Engineer: The target is the bacteriophage HK97-gp10 tail component from Actinomadura madurae.

Target sequence: MPAGIDRPFRTVRVHVQTKHAATDRTGPEVAADALQNWYDNRVRRGARVTPVGVGERGYGVTDKATYVVIVARVEVFDVHAKFRVSNAVVDVSARTHDQPGVEERAQVDGLAKRVAARLNSFG

Starting binder: HEIDFPALLSLVKDLPEEVLKEASAQAKAGGWKGVIAVPVSLREIPDGDIELDLEVHYGVTPEQLKAILEYFKKND

This is the structural model for those sequences.
């Protein structure tokens, strides 16, 4: 087995999903509900979810996950900033193989702020 | 005032540079070398919603890149 083949990959992800209006709710209200459901689900599963100053009701969380590389299971950490801009639910995250610290949190939150700023500039 | 397809398309045009800067900083700190891959998906999903998914994978070997791409094909 080549050296390093079982190491976790490092990734940075930006996921945006828009919401459209429902019968009794606007797109932004549907997005707010989706974010609240995400929050409730994460807390129910025991995650430590903290507020961050990004978008509308931004949240930060660090997840531990298992990643499969060929035949090896590798533990990784996903640092998330999840937030809303208008009708868009946004998740900005980075995956690390080491326990994330304040620097990784700050990098994810900083990228999230830039994403939020760009989405706000479009209206 | 709602985010629409043109807004997300504009994000796709500009955002990879921002993400590459963050990825490069983390790669430098960790001593990572290898290929940087940026798969991007912008699509209409059921119910007319729009989804943008942008990922930057850095510090990967060609073998790891092949595995990443196969994994996403299976899960998408």
């Amino acid at each position: 087995m080549p050296a390093g083949i079982d190491r976790p990959f490092r990734t940075v992800r930006v996921h945006v999903q828009t919401k459209h209006a429902a019968t009794d709710r606007t797109g932004p209200e549907v997005a707010a509900d989706a974010l609240q459901n995400w929050y409730d689900n994460r807390v129910r599963r025991g995650a430590r979810v903290t507020p961050v100053g990004v978008g509308e009701r931004g949240y930060g969380v660090t997840d531990k996950a298992t990643y499969v590389v060929i035949v090896a299971r590798v533990e990784v950490f996903d640092v998330h900033a999840k937030f809303r801009v208008s009708n868009a639910v946004v998740d900005v995250s980075a995956r690390t193989h080491d326990q994330p610290g304040v620097e990784e949190r700050a990098q994810v939150d900083g990228l999230a702020k830039r994403v939020a700023a760009r989405l706000n500039s479009f209206g | 005032h709602e985010i629409d397809f043109p807004a997300l398309l504009s994000l796709v045009k500009d955002l990879p540079e921002e993400v590459l800067k963050e990825a490069s900083a983390q790669a430098k700190a960790g001593g990572w070398k290898g290929v940087i891959a940026v798969p991007v998906s912008l699509r209409e999903i059921p119910d007319g919603d729009i989804e943008l998914d942008l990922e930057v994978h850095y510090g990967v070997t060609p073998e790891q890149l092949k595995a990443i791409l196969e994994y996403f094909k299976k899960n998408d």

Analyst: All structures and binding effects here are predicted from computer models, not measured.

Engineer: Would L to Y at binder position 11 tighten or loosen the predicted grip?

Analyst: Neither, likely. In the binder's first helix, leucine rests against target V115, R118 and L119. Tyrosine keeps R118 and trades the others for F122, apparently an even exchange. The starting design remains the incumbent.

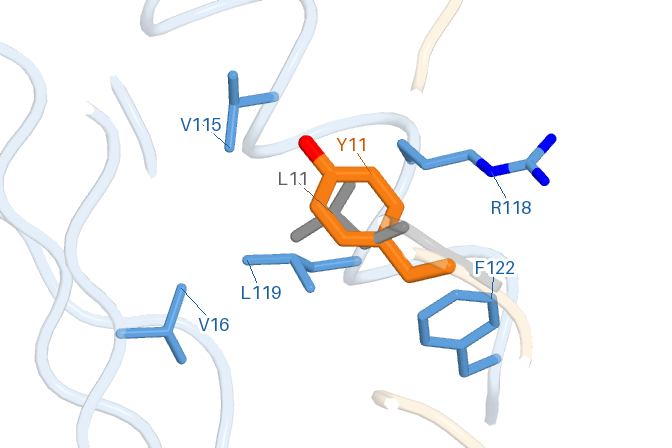
L to Y at 11 near target V115, R118, L119 and F122, with the old side chain gray, the new orange and target residues blue. In every panel, a dashed line is a polar contact in that particular model; a bond that most other predictions lack is treated as absent in the text.

Engineer: Does D to N at position 47 impair binding?

Analyst: No, it improves predicted binding and is carried forward. Either loop residue lies against target H20 and makes a backbone hydrogen bond with it. Nearby, binder D49 gains a hydrogen bond to target Q17 and a salt bridge to K19. Removing a neighboring negative charge may help D49 settle there.

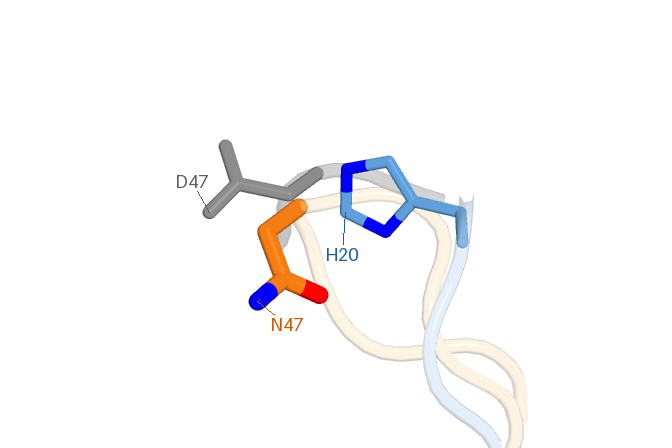
D to N at 47 beside target H20.

Engineer: Is I to V at 50, with E to V at 55 and Y to D at 71, an upgrade or a downgrade?

Analyst: A sideways move in the predictions, so the incumbent stays. In the binder's third strand, valine 50 preserves backbone pairing with target T18, and valine 55 still meets R13. Position 71, in the second helix, only grazes target Y67 as aspartate. The preserved strand pairing may explain the tolerance.

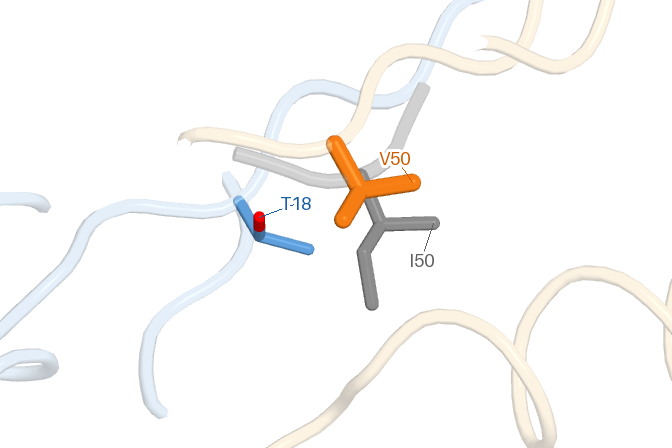
I to V at 50 beside target T18.

Engineer: What consequence does I to Y at 68 have?

Analyst: Essentially none for predicted binding, and it is not kept. Both side chains reach from the second helix to target F9, so the aromatic ring seems to add nothing.

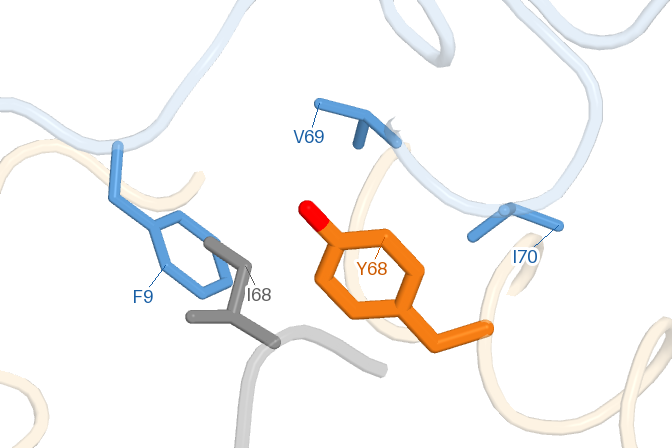
I to Y at 68 near target F9, V69 and I70, with the old binder overlaid on the new pose.

Engineer: Would V to I at 19, Q to M at 26 and Y to L at 58 together be preferred over the incumbent?

Analyst: No; neither design is predicted to bind better. In the first helix, position 19 keeps target V12 and L111, while methionine 26 gives up glutamine's side-chain hydrogen bonds and lies against A94 and Q107. Leucine 58 preserves strand pairing with target R10 but loses tyrosine's packing on R10 and V12. Gains and losses could be cancelling.

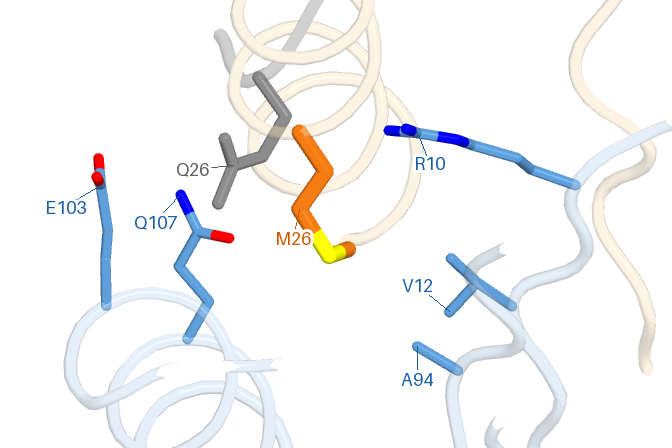
Q to M at 26 among target R10, V12, A94, E103 and Q107.

Engineer: Is binding diminished with A to S at 7, D to W at 49 and V to H at 56?

Analyst: Yes, predicted binding falls sharply, and the model cannot place the binder reliably. In the incumbent, binder A7 touches target F122, D49 makes polar contacts with Q17, K19 and H20, and V56 pairs with V12. Tryptophan cannot form D49's salt bridge, and histidine may fit the strand poorly, but the blame cannot be divided.

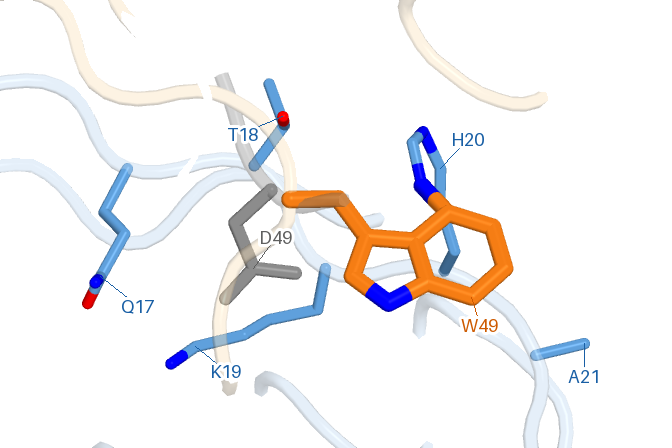
D to W at 49 near target residues Q17 through A21.

Engineer: Would A to E at 7, L to Y at 15 and E to T at 51 tighten or loosen the grip?

Analyst: Loosen it, the predictions say. Glutamate 7 still touches target F122. Tyrosine 15, in the first helix, trades target V14 for L111, and threonine 51, on the third strand, loses the hydrogen bond to H15 and touches Q17 instead. Disturbed helix packing or that lost bond could be responsible.

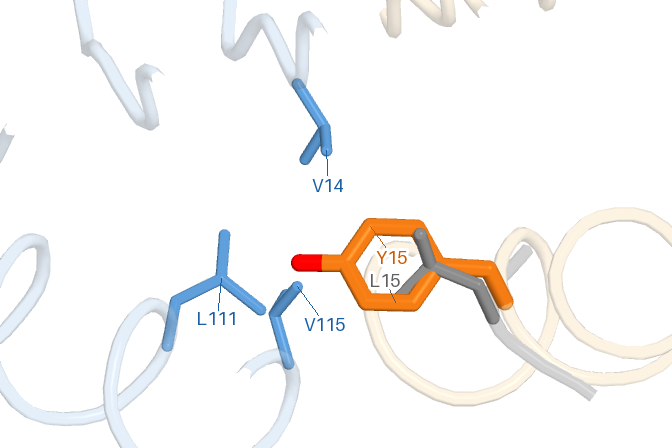
L to Y at 15 near target V14, L111 and V115.

Engineer: Does S to K at 10 impair binding?

Analyst: No; predicted binding is left intact, without a gain to keep. Both residues touch target F122 from the first helix, and lysine's charge finds no partner.

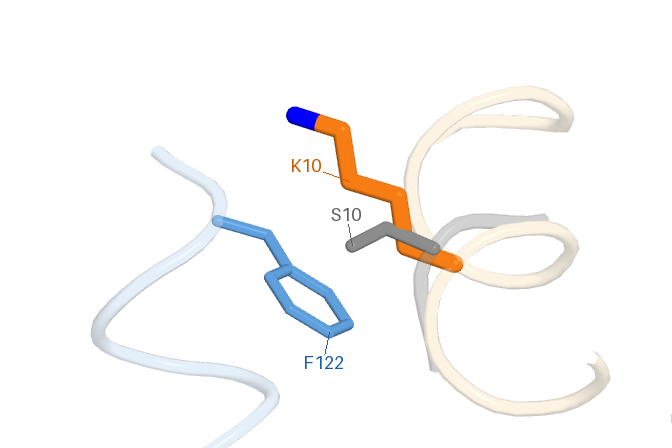
S to K at 10 beside target F122.

Engineer: Is L to M at 54 an upgrade or a downgrade?

Analyst: Neither, as modelled, so leucine stays. This strand position pairs with target V14 through its backbone, which methionine does equally well.

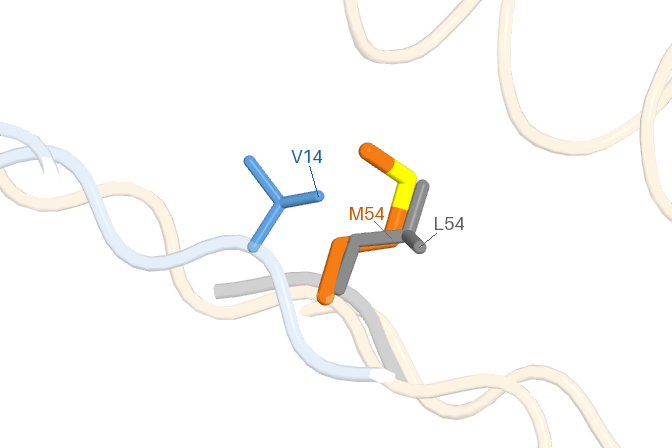
L to M at 54 beside target V14.

Engineer: What consequence does L to Y at 15 have by itself?

Analyst: Predicted binding becomes weaker. Leucine sits against target V14 and V115, whereas tyrosine meets V14 and L111. Binder V19 loses target V12 and L111, and binder E18 loses its salt bridge to R114. The larger ring probably unsettles the helix, which could also explain the earlier variant containing it.

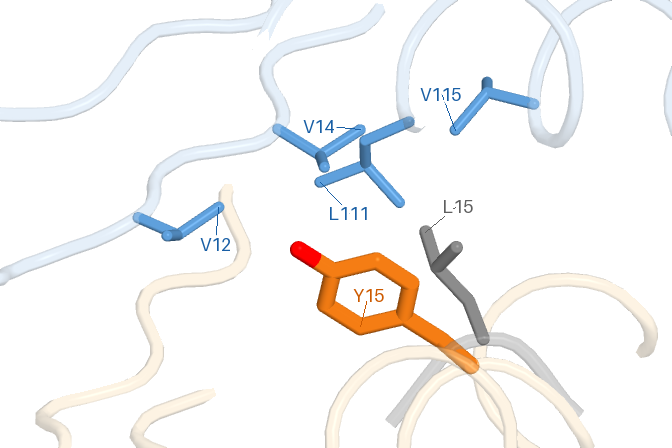
L to Y at 15 among target V12, V14, L111 and V115.

Engineer: Would S to R at 10, L to M at 11 and F to N at 72 be preferred over the incumbent?

Analyst: No; they are predicted to bind about equally. Arginine 10 still touches target F122, and methionine 11 adds F122 to R118 and L119, though binder L15 loses V115. Position 72, in the second helix, hardly reaches the target either way. The contacts seem mostly rearranged.

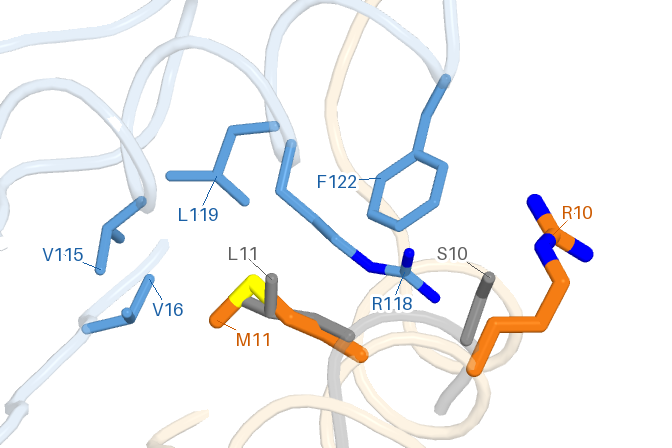
L to M at 11 and S to R at 10 near target V115, R118, L119 and F122.

Engineer: Is binding diminished with L to I at 54 and A to E at 67?

Analyst: No; predicted binding is enhanced, and this becomes the incumbent. Isoleucine keeps the backbone pairing with target V14, and its branched side chain generally suits strands. In the second helix, alanine only brushes target P2, whereas the longer glutamate reaches I70. Either mutation could supply the gain.

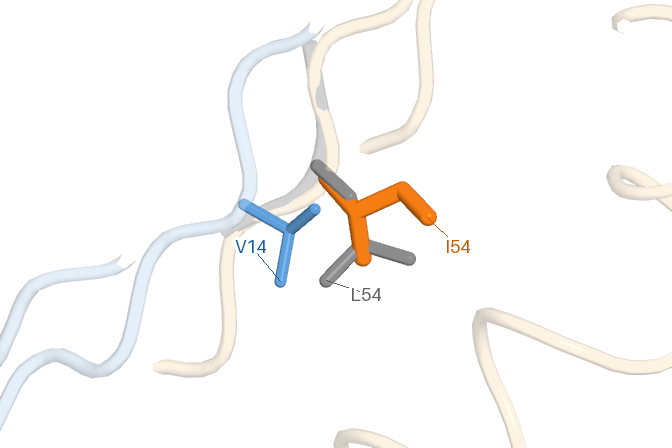
L to I at 54 beside target V14.

Engineer: Would D to L at 14 tighten or loosen the grip?

Analyst: It is expected to loosen it. Leucine reaches from the first helix to lie against target R118, which aspartate only skims. The extra contact does not explain the decline; losing a negative charge near that arginine may.

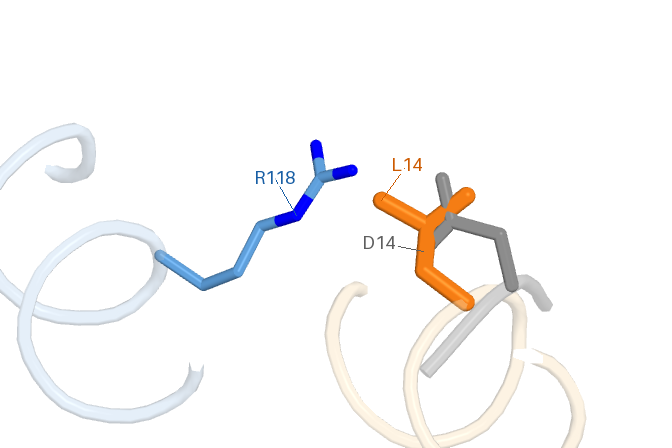
D to L at 14 beside target R118.

Engineer: Do I to F at 3, E to T at 22 and H to Y at 57 impair binding?

Analyst: No, together they improve predicted binding and are all kept. In the opening loop, phenylalanine retains target V85, L119 and the backbone bond to N87, leaves T18, and adds S86, A88 and F122, plausibly filling a largely hydrophobic pocket. Threonine 22, in the first helix, keeps target L111, adds V12 and Q107, and hydrogen bonds to R114. Tyrosine 57 trades the strand's histidine contacts with target T11 for packing on F9. No mutation earns sole credit.

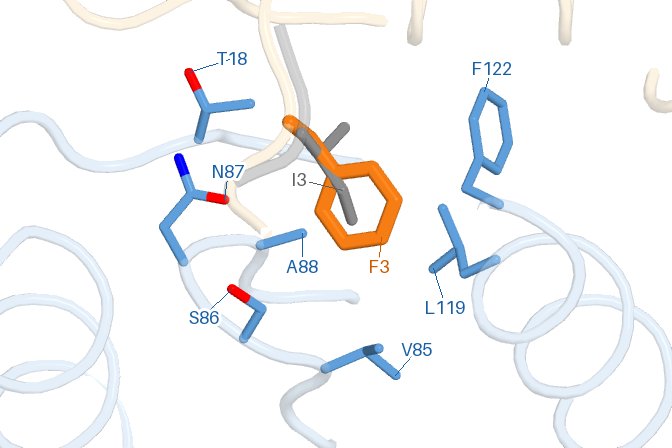
I to F at 3 among target V85, S86, N87, A88, L119 and F122.

Engineer: Is F to Y at 3, with G to D at 48 and E to Q at 51, an upgrade or a downgrade?

Analyst: Neither; the predictions are level and the incumbent holds. Tyrosine keeps phenylalanine's contacts and hydrogen bonds to the backbone of target L119. On the third strand, aspartate 48 finds no lasting partner, while glutamine 51 moves its hydrogen bond from target H15 to Q17, which binder D49 loses. The polar changes may offset each other.

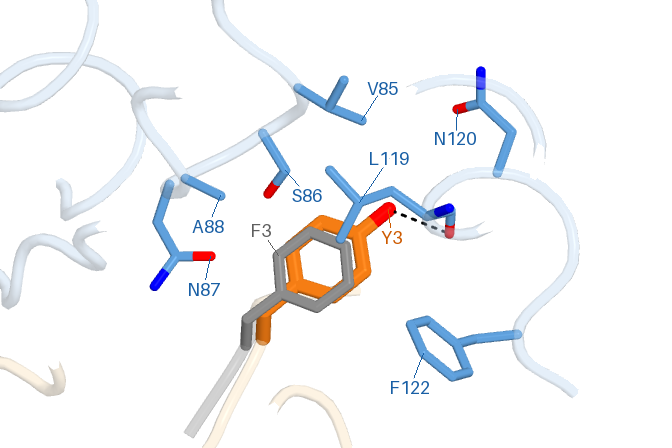
F to Y at 3 near target V85, A88, L119 and F122.

Engineer: What consequence does V to I at 19 have alone?

Analyst: Binding is predicted to weaken. Both residues touch target V12 and V14, so the contacts offer no explanation. The extra carbon may crowd this spot, a cost possibly masked in the earlier combination.

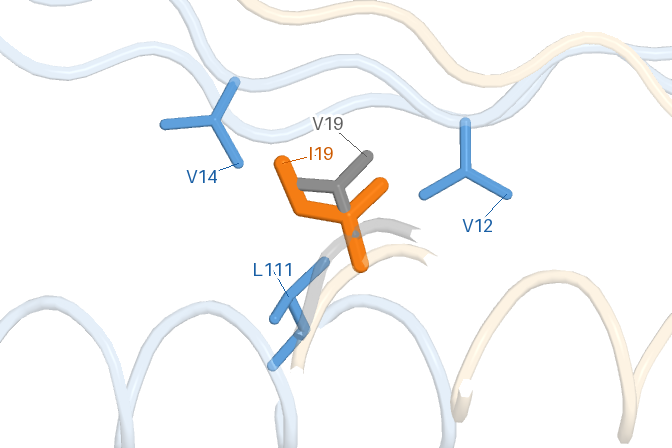
V to I at 19 near target V12, V14 and L111.

Engineer: Would D to N at 49, L to I at 52 and G to S at 59 be preferred over the incumbent?

Analyst: No, the incumbent is predicted to bind far better. Asparagine hydrogen bonds to the backbone of target T18 and H20 but loses the K19 salt bridge and the Q17 bond. Isoleucine 52 still pairs with target V16, though binder L8 loses that residue. Serine 59, in a loop, only grazes the target, as glycine does. Both variants replacing D49 fare badly, suggesting its charge matters, but neither isolates it.

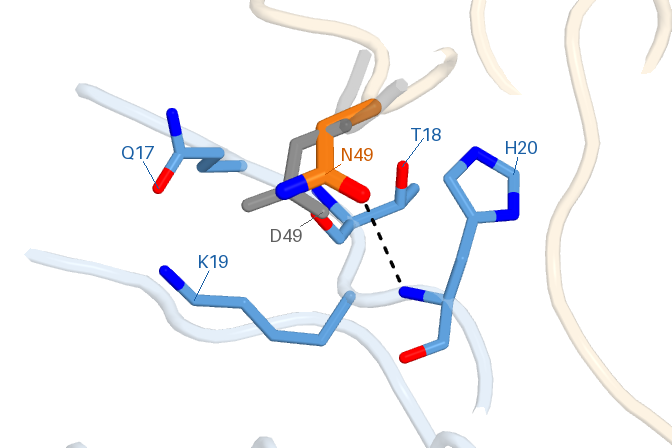
D to N at 49 beside target Q17, T18, K19 and H20.

Engineer: Is binding diminished with Q to M at 26 alone?

Analyst: No; it is enhanced in the predictions, giving a new incumbent. Glutamine's hydrogen bond to target Q107 gives way to packing against A94, E104 and Q107, and binder Y58 gains target T11, V12 and a bond to the R95 backbone. A flexible nonpolar chain seems to fit better here. Its earlier companions at 19 and 58 may have hidden the benefit.

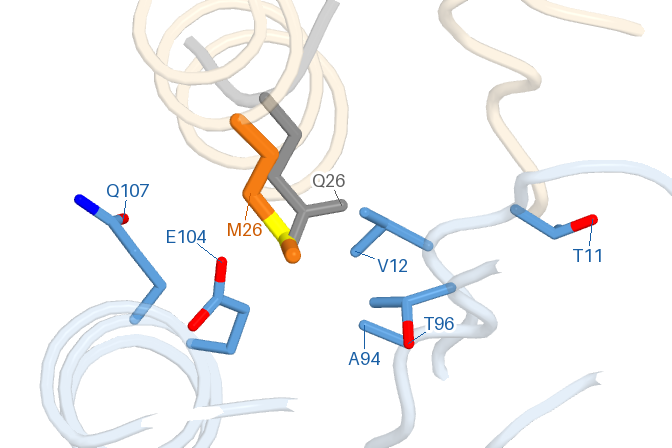
Q to M at 26 near target V12, A94, E104 and Q107.

Engineer: Would T to Y at 22 with D to V at 53 tighten or loosen the grip?

Analyst: Loosen it, as modelled. Tyrosine lies against target G110, L111 and R114, giving up V12, Q107 and the R114 hydrogen bond. On the third strand, valine still touches target R13 and H15 but cannot form the R13 salt bridge. Either loss could matter.

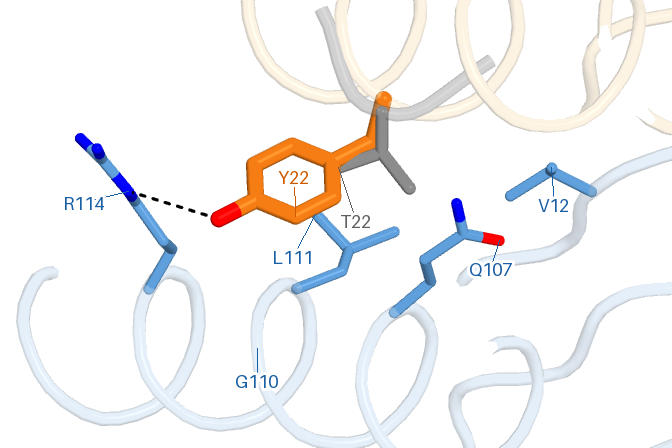
T to Y at 22 among target V12, Q107, G110, L111 and R114.

Engineer: Which design is best overall?

Analyst: The incumbent carrying F3, T22, M26, N47, I54, Y57 and E67, predicted to bind far better than the start.

Final binder: HEFDFPALLSLVKDLPEEVLKTASAMAKAGGWKGVIAVPVSLREIPNGDIELDIEVYYGVTPEQLKEILEYFKKND

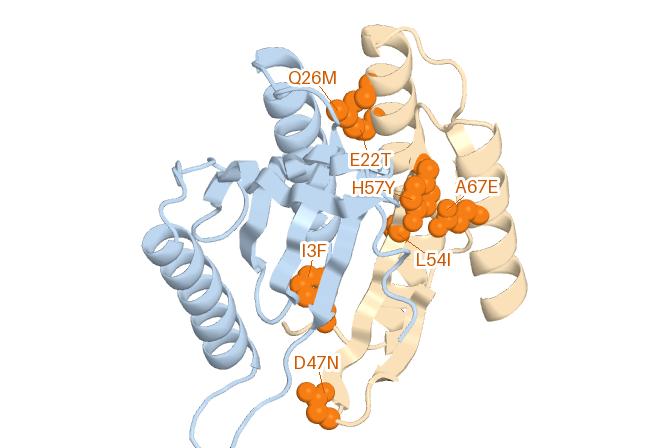
The final complex, with the target pale blue, the binder pale orange and side chains changed from the start as orange spheres.

Engineer: What does this target want from a binder?

Analyst: The predictions favor a strand, binder positions 50 to 58, paired backbone to backbone with target R10 through T18, beside a helix covering target V12, V14, L111 and V115. That helix does best with leucine at 15, valine at 19 and methionine at 26. An aromatic at 3, facing target L119 and F122, and a small polar threonine at 22 belong to the best design, though neither is tested alone.

They also favor acids facing the target's positive charges: binder D14 at R118, E18 at R114, D49 at K19, D53 and E55 at R13, and E67 at R7. Of these, only D14 is changed in isolation. Position 47 prefers neutral asparagine, while 10, 11 and 68 tolerate the substitutions tried. The predictions argue against extra bulk at 15 or 19 and leucine at 14 and, less certainly, against removing the charge at 49 or 53.